The target is a SWIM-type domain-containing protein from Clostridium.

Target sequence: MKYDDFPYYLKYNNEEIQCHVFRWDNTLRAKCKYKNTLVECTCSYRKYLKDMSIIETMIKRHLKTIDEKGEEFYQHYKLKELMEILKS

Starting minibinder: MDAAADLERIRSLIREGPTEENIKEIKRILERELKEARKLKDPRIEYEVEKMREKLRELERAIEKGSSDFKKALYAAEAAEAFLKIEQYLENQ

The predicted pose of the binder on its target:
């Protein structure tokens, strides 16, 4: 098993958001608590090495959705997508 | 005990709905499959195995705390998705 575990601090809308980034081989997984919502997303480690900004871009997209649509919408949509994947 | 049959059983329980009884049965199935997947020691599924383990732990905490059915369903679905990805990888071997 191969992994790294490091903190990542993101500036977003004049806030500093503390995230944790975990690596398993070529997968980077970012976890952040924003308001009362756990945001989790992944990207390629090889792509991150070429352009380190992809992790920030990826996380900010999730935070922006929470701001624009609300935490309840974000969480319900996430479950809906998972249920469709599992049913297929 | 066939992983494909376990996956189909989980799908059936999801279609019935996220009752406490159904979520607990999904948890039981996934805990058994997690144990089997860990025995493989396959680095190519390691991410999904760890994600599955983590989400089952969160589900256990949610059940203990009496969290909402929605939150329990979300953790169960996330763990099941990790299992689905493991199964899809293994089928393509």

All the structures and binding outcomes here come from computation, and none has been measured.

## Variant 1: K55L+L84I

The K55L+L84I mutant should bind the target far less avidly than the template, our name for the best design so far. In that template, binder K55 forms a salt bridge with target E40 near target R29, while binder L84 grazes target I85 and L86. Leucine cannot keep the bridge, and isoleucine brings branching close to the helix backbone. The variant has no reliable modelled placement, so we cannot tell which matters, and we keep the starting design.

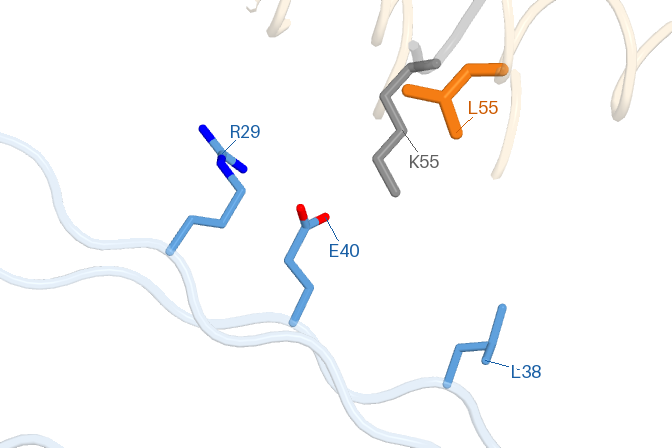
K55L near target R29, L38 and E40, with the old side chain gray, the new one orange and target residues blue. The close-ups each come from a single predicted structure, whose polar contacts are dashed; a bond that most other predictions lack is treated as absent in the text.

## Variant 2: E50Y+A73I+A77V

Relative to the template, E50Y+A73I+A77V makes the predicted interaction neither stronger nor weaker. Binder position 50 still lies against target W24, and position 73 still only brushes target L79. Valine at 77 extends alanine's contact with target L82 to L79, M83 and L86. However, binder I14 and R15 lose contacts near the end of that target helix, perhaps offsetting the gain. The template stands.

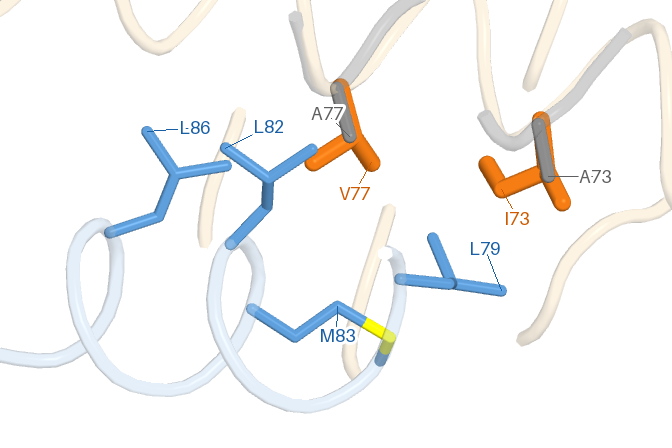
A77V and A73I beside target L79, L82, M83 and L86.

## Variant 3: A73G+E78K+A80G

For A73G+E78K+A80G, predicted binding is much lower, and the model cannot settle on a complex. Binder E78 originally pairs with target K78, so a lysine would turn attraction into repulsion. The glycines remove small contacts with target L79 and L86 and may also destabilize the binder's fourth helix. Any of these could contribute, and none is kept.

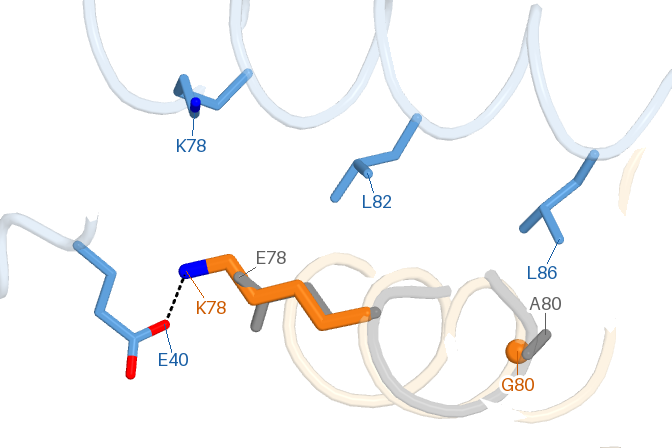
E78K and A80G with target E40, K78, L82 and L86.

## Variant 4: A80V

Basically, A80V pushes predicted binding downward. Valine meets target L86 just as alanine does, and binder R11 and A73 even gain contacts, so the contacts don't explain the drop. Perhaps a branched side chain fits this helical position less comfortably. We stay with alanine.

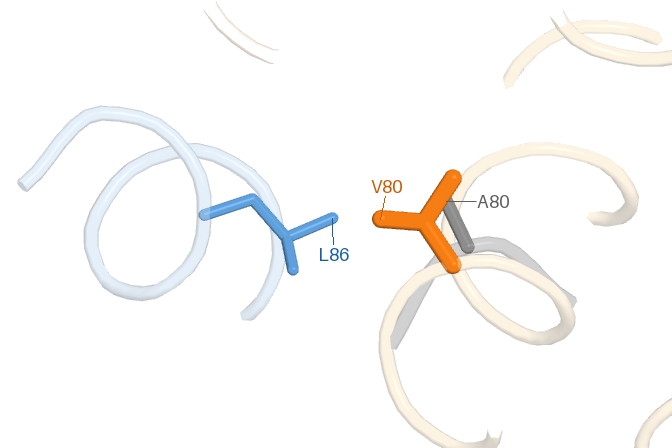
A80V next to target L86.

## Variant 5: L84M

The modelled interaction made by the L84M variant keeps the strength of the template. Leucine only skims target I85 and L86, whereas the flexible methionine settles against I85. That closer contact brings no evident benefit, which suggests a peripheral position. Leucine remains.

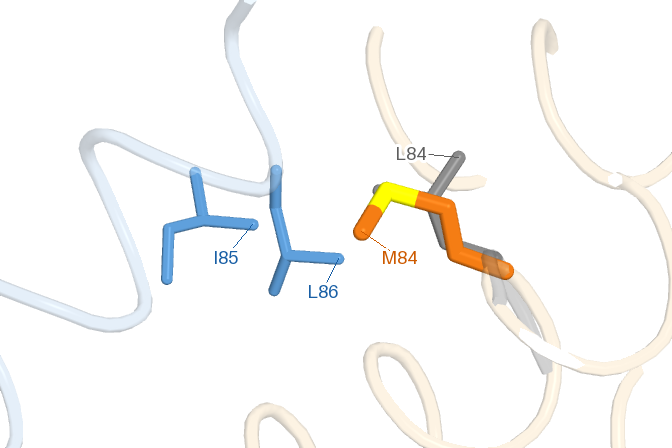
L84M alongside target I85 and L86.

## Variant 6: E54R+K55Y

The predicted grip of the E54R+K55Y variant neither tightens nor loosens. Binder E54 gives up salt bridges with target R29 and K31; the arginine instead pairs with target E40 and touches L38, though it sits near the positive K31. Tyrosine at 55 loses lysine's bridge and just grazes L38 and E40, while binder E48 and K51 form new bridges. This mixed-charge target sheet seems to accept more than one pairing scheme. The template is unchanged.

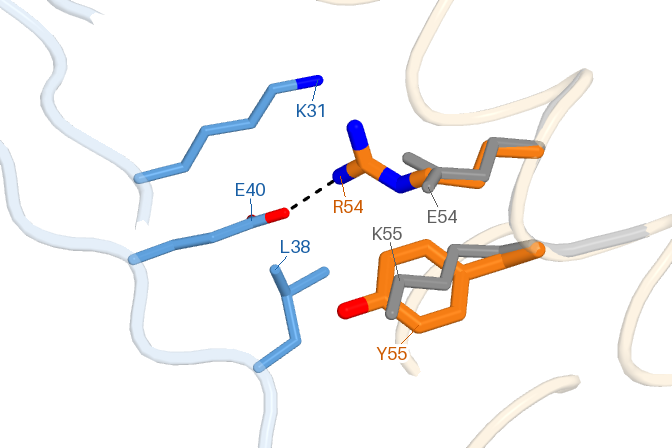
E54R and K55Y with target K31, L38 and E40, the old binder superimposed on the new pose.

## Variant 7: Y47E+E54D

The Y47E+E54D mutant should bind less avidly than the template. Binder Y47 spreads its ring across target W24, T27 and R29. Glutamate keeps W24 and bridges to R29, but loses T27. Meanwhile the shorter aspartate at 54 holds no lasting contact. One new salt bridge apparently cannot replace an aromatic surface and two old bridges, so we drop both edits.

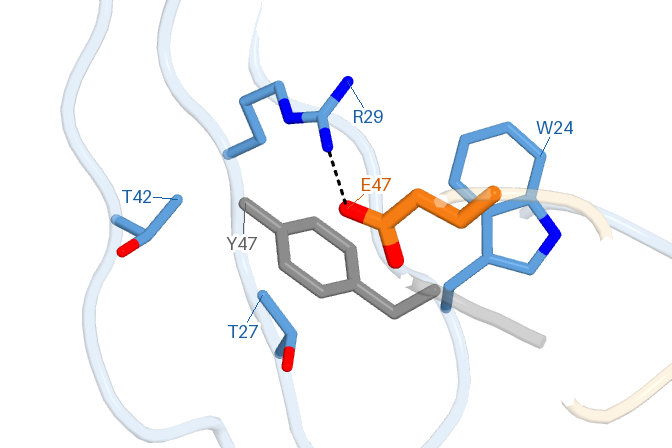
Y47E among target W24, T27, R29 and T42.

## Variant 8: L84F

Relative to the template, L84F leaves the predicted interaction about as strong. Phenylalanine rests against target L86, where leucine makes only glancing contact, and binder R11 and A73 pick up contacts too. As with methionine, a snugger hydrophobic group here seems to add little, and we retain leucine.

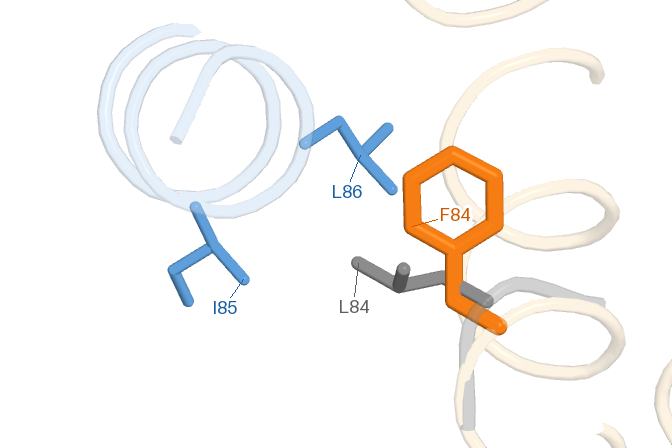
L84F beside target I85 and L86.

## Variant 9: R11M+I14S

For R11M+I14S, computed binding is far lower, with no dependable docked arrangement. In the template, binder R11 donates a hydrogen bond to the backbone of target L86, and binder I14 covers target M83, L86 and K87. Methionine cannot make that bond, and serine is too small and polar to supply that cover. The first helix probably helps secure the target's C-terminal end, although the two edits cannot be separated. Both are discarded.

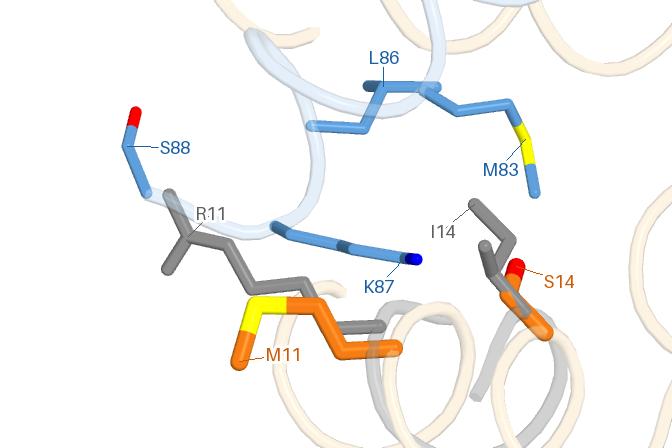
I14S and R11M with target M83, L86, K87 and S88, the variant superimposed on the earlier design's pose.

## Variant 10: F70M

Basically, F70M pushes predicted binding upward. Methionine touches the same target residues as phenylalanine: Q75, H76 and L79. Further along, binder L74 gains target Q75, and binder E81 and L84 gain target I85, while I14 and R15 each lose a contact. A slimmer, more flexible side chain may let the fourth helix seat better against the target helix. This variant becomes the template.

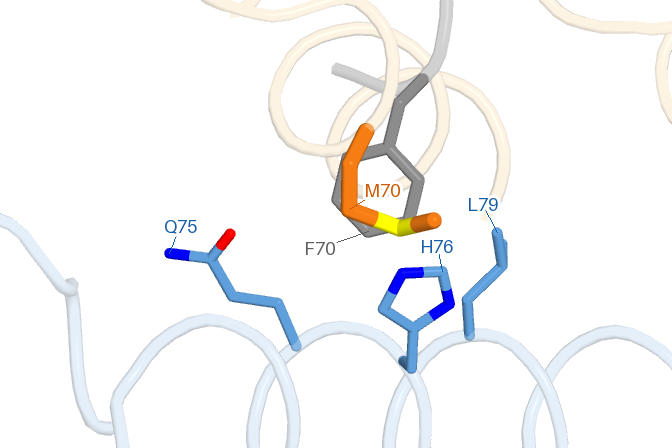
F70M against target Q75, H76 and L79.

## Variant 11: Y47F

The interaction made by the Y47F variant is expected to match the template's. Without the hydroxyl, the ring still lies across target W24, T27 and R29. In this pose, then, the aromatic surface seems to be the useful part. Tyrosine stays.

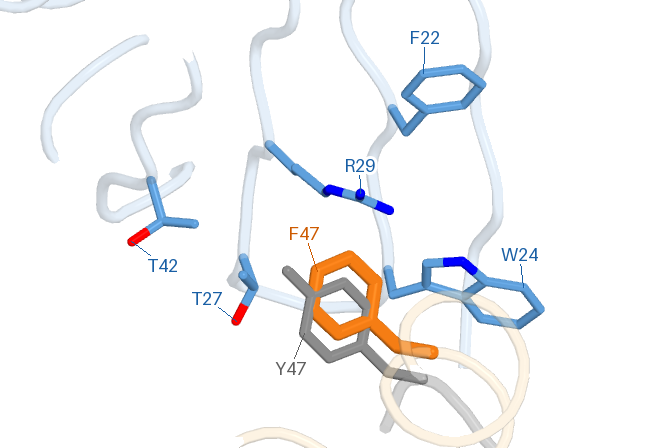
Y47F with target F22, W24, T27, R29 and T42.

## Variant 12: I14V+E54D

The modelled grip of the I14V+E54D variant holds about level. Valine is smaller but still hydrophobic, and it reaches target M83, L86 and K87, where this template's isoleucine touches only M83. Aspartate keeps the bridge to target R29 and loses the one to K31. That tolerance hints that Y47E contributed to the earlier Y47E+E54D decline, though the backgrounds differ. Neither edit is adopted.

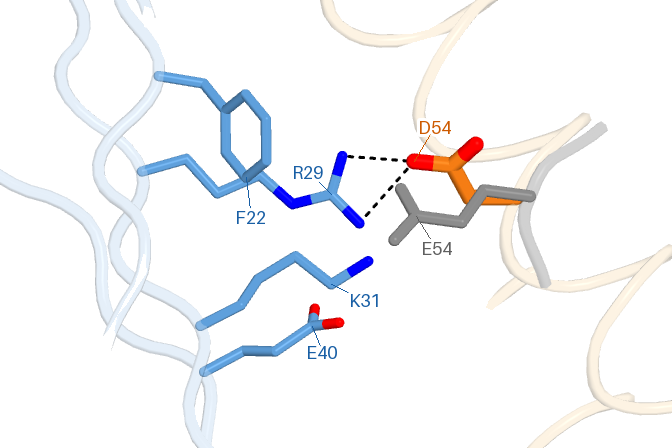
E54D near target F22, R29, K31 and E40.

## Variant 13: L74Y

The L74Y mutant should bind much less avidly than the template. Leucine nestles among target Q75, K78 and L79. Tyrosine keeps K78 and reaches L82, but loses Q75 and L79. In this setting, the larger ring apparently cannot occupy leucine's niche, and its hydroxyl finds no hydrogen bond to the target in compensation. We keep leucine.

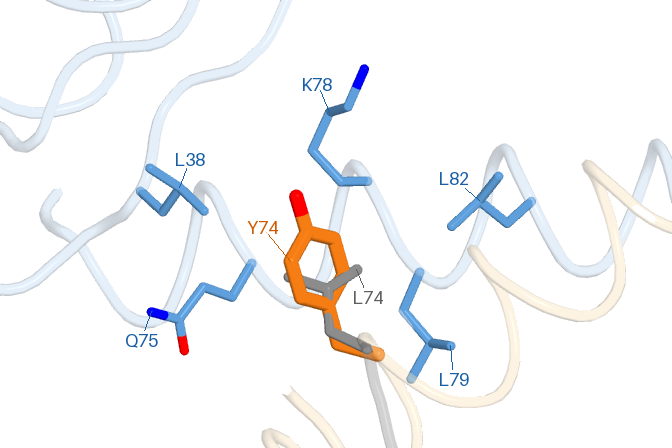
L74Y with target L38, Q75, K78, L79 and L82.

## Variant 14: K55E

Relative to the template, K55E makes the predicted interaction weaker. A salt bridge with target E40 gives way to two neighbouring negative charges. Since E54R+K55Y tolerates losing this lysine, the new repulsion may matter more than the missing bridge. The edit is set aside.

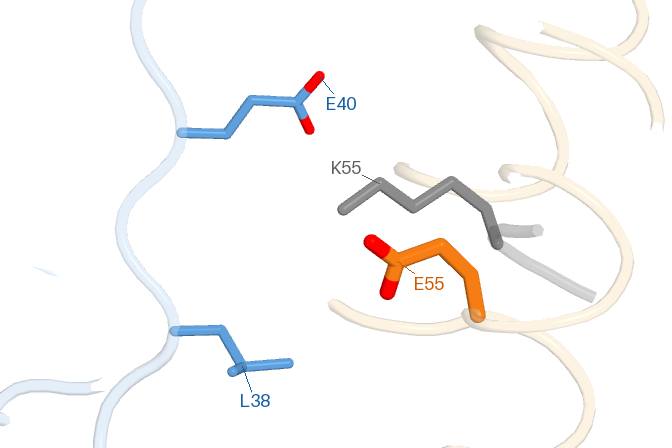
K55E facing target L38 and E40.

## Variant 15: Y47F+K51A

For Y47F+K51A, predicted binding is lower. Binder K51 leans against target R29, whereas alanine makes no persistent contact. The ring at 47 trades target W24 and T27 for F22, and binder E54 loses its bridge to R29 as binder E48 gains one. Because Y47F alone is neutral on this template, the loss points to K51A, whether by itself or in combination. The template carries on.

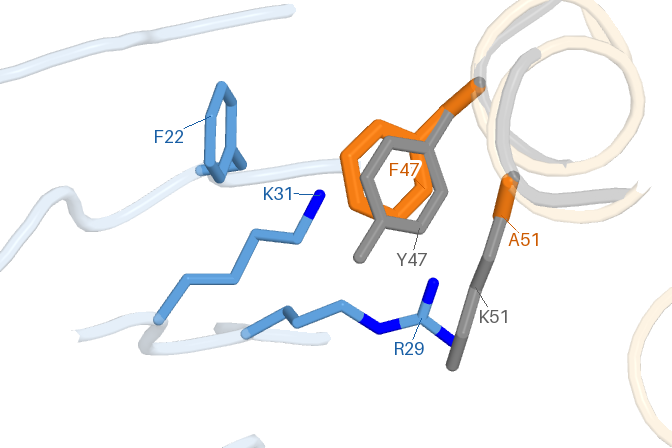
Y47F and K51A with target F22, R29 and K31, the old binder overlaid on the new pose.

## Variant 16: P43E+L74I+A77L

Basically, P43E+L74I+A77L moves expected binding up. In the binder's loop, glutamate loses proline's contact with target M1. Isoleucine at 74 preserves contacts with target Q75, K78 and L79. Leucine at 77 spans target L79, L82, M83 and L86, where alanine reaches only L82. Filling that hydrophobic patch is a plausible explanation, but valine reaches the same residues in variant 2 without a net gain, and no edit is isolated here. All three enter the template.

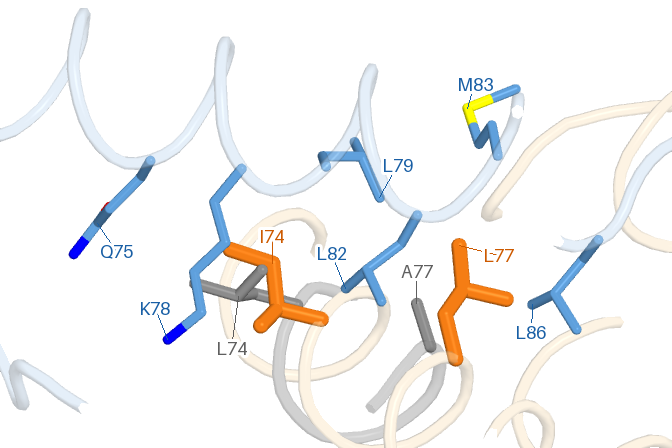
L74I and A77L along target Q75, K78, L79, L82, M83 and L86.

## Variant 17: E78I

The computed interaction made by the E78I variant loses strength against the template. Isoleucine touches target K78 and L82 and avoids the like charge of target E40, but it forfeits the salt bridge to K78. Binder E46 also loses target M1. Hydrophobic contact seems a poor substitute for the charge pair here, so glutamate stays.

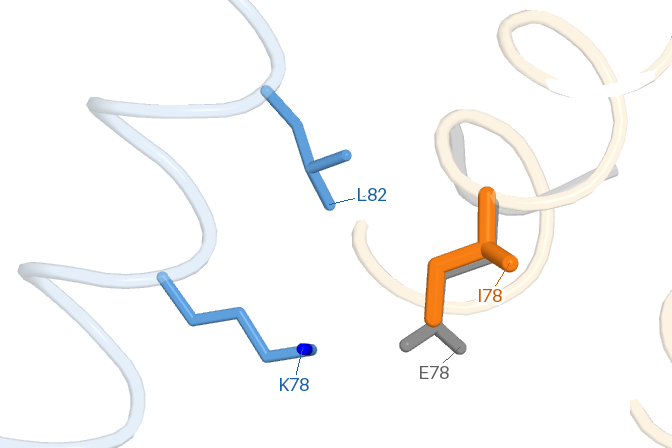
E78I next to target K78 and L82.

## Variant 18: K55Q+I74Y

The predicted grip of the K55Q+I74Y variant tightens greatly. Glutamine exchanges the bridge to target E40 for contact with target L38. Tyrosine keeps target Q75 and K78, releases L79, and hydrogen-bonds to the backbone of L38. The whole binder shifts, bringing its E43 and R44 against target Y3, with a hydrogen bond from E43.

Recall that tyrosine at 74 fares badly in variant 13. Now it is accompanied by Q55, E43 and L77, which may permit a pose that satisfies its hydroxyl. Neither new edit can claim the gain alone, and both are kept.

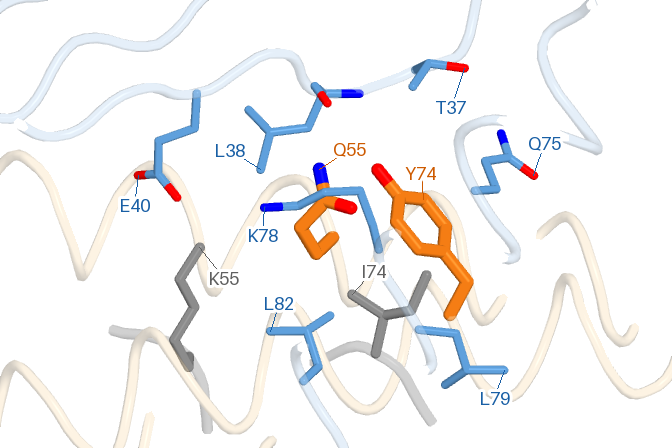
I74Y and K55Q with target T37, L38, E40, Q75, K78, L79 and L82.

## What the target wants

The best design overall is this last variant, P43E+K55Q+F70M+L74Y+A77L relative to the start, with much stronger predicted binding and a confidently modelled interface.

Final sequence: MDAAADLERIRSLIREGPTEENIKEIKRILERELKEARKLKDERIEYEVEKMREQLRELERAIEKGSSDMKKAYYALEAAEAFLKIEQYLENQ

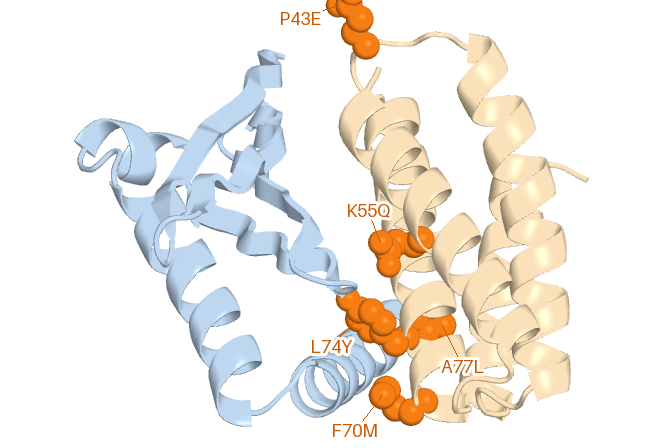
The final complex, with the target pale blue, the binder pale orange and side chains that differ from the start as orange spheres.

The predictions favor hydrophobic coverage of the target's last helix: flexible methionine at binder position 70 against target Q75, H76 and L79, leucine at 77 across L79 to L86, and a small alanine at 80. At that helix's end, they favor keeping a hydrophobic residue at binder 14 and the backbone hydrogen bond from binder R11. Binder 84 accepts leucine, methionine or phenylalanine.

On the target's sheet, they favor an aromatic ring at binder 47 and a long lysine at 51, which finally pairs with target E40. Binder Y74 and Q55 work as a combination around target L38, with binder E43 reaching target Y3. Glutamate is preferred at binder 78, although its bridge to target K78 is absent from the final pose.

The predictions discourage a negative charge at binder 55, valine at 80, isoleucine at 78, and trimming 51 to alanine. They also warn against combinations that put glycines in the fourth helix or strip the first helix of its contacts. Finally, tyrosine at 74 is favored only in a setting where its hydroxyl finds a partner.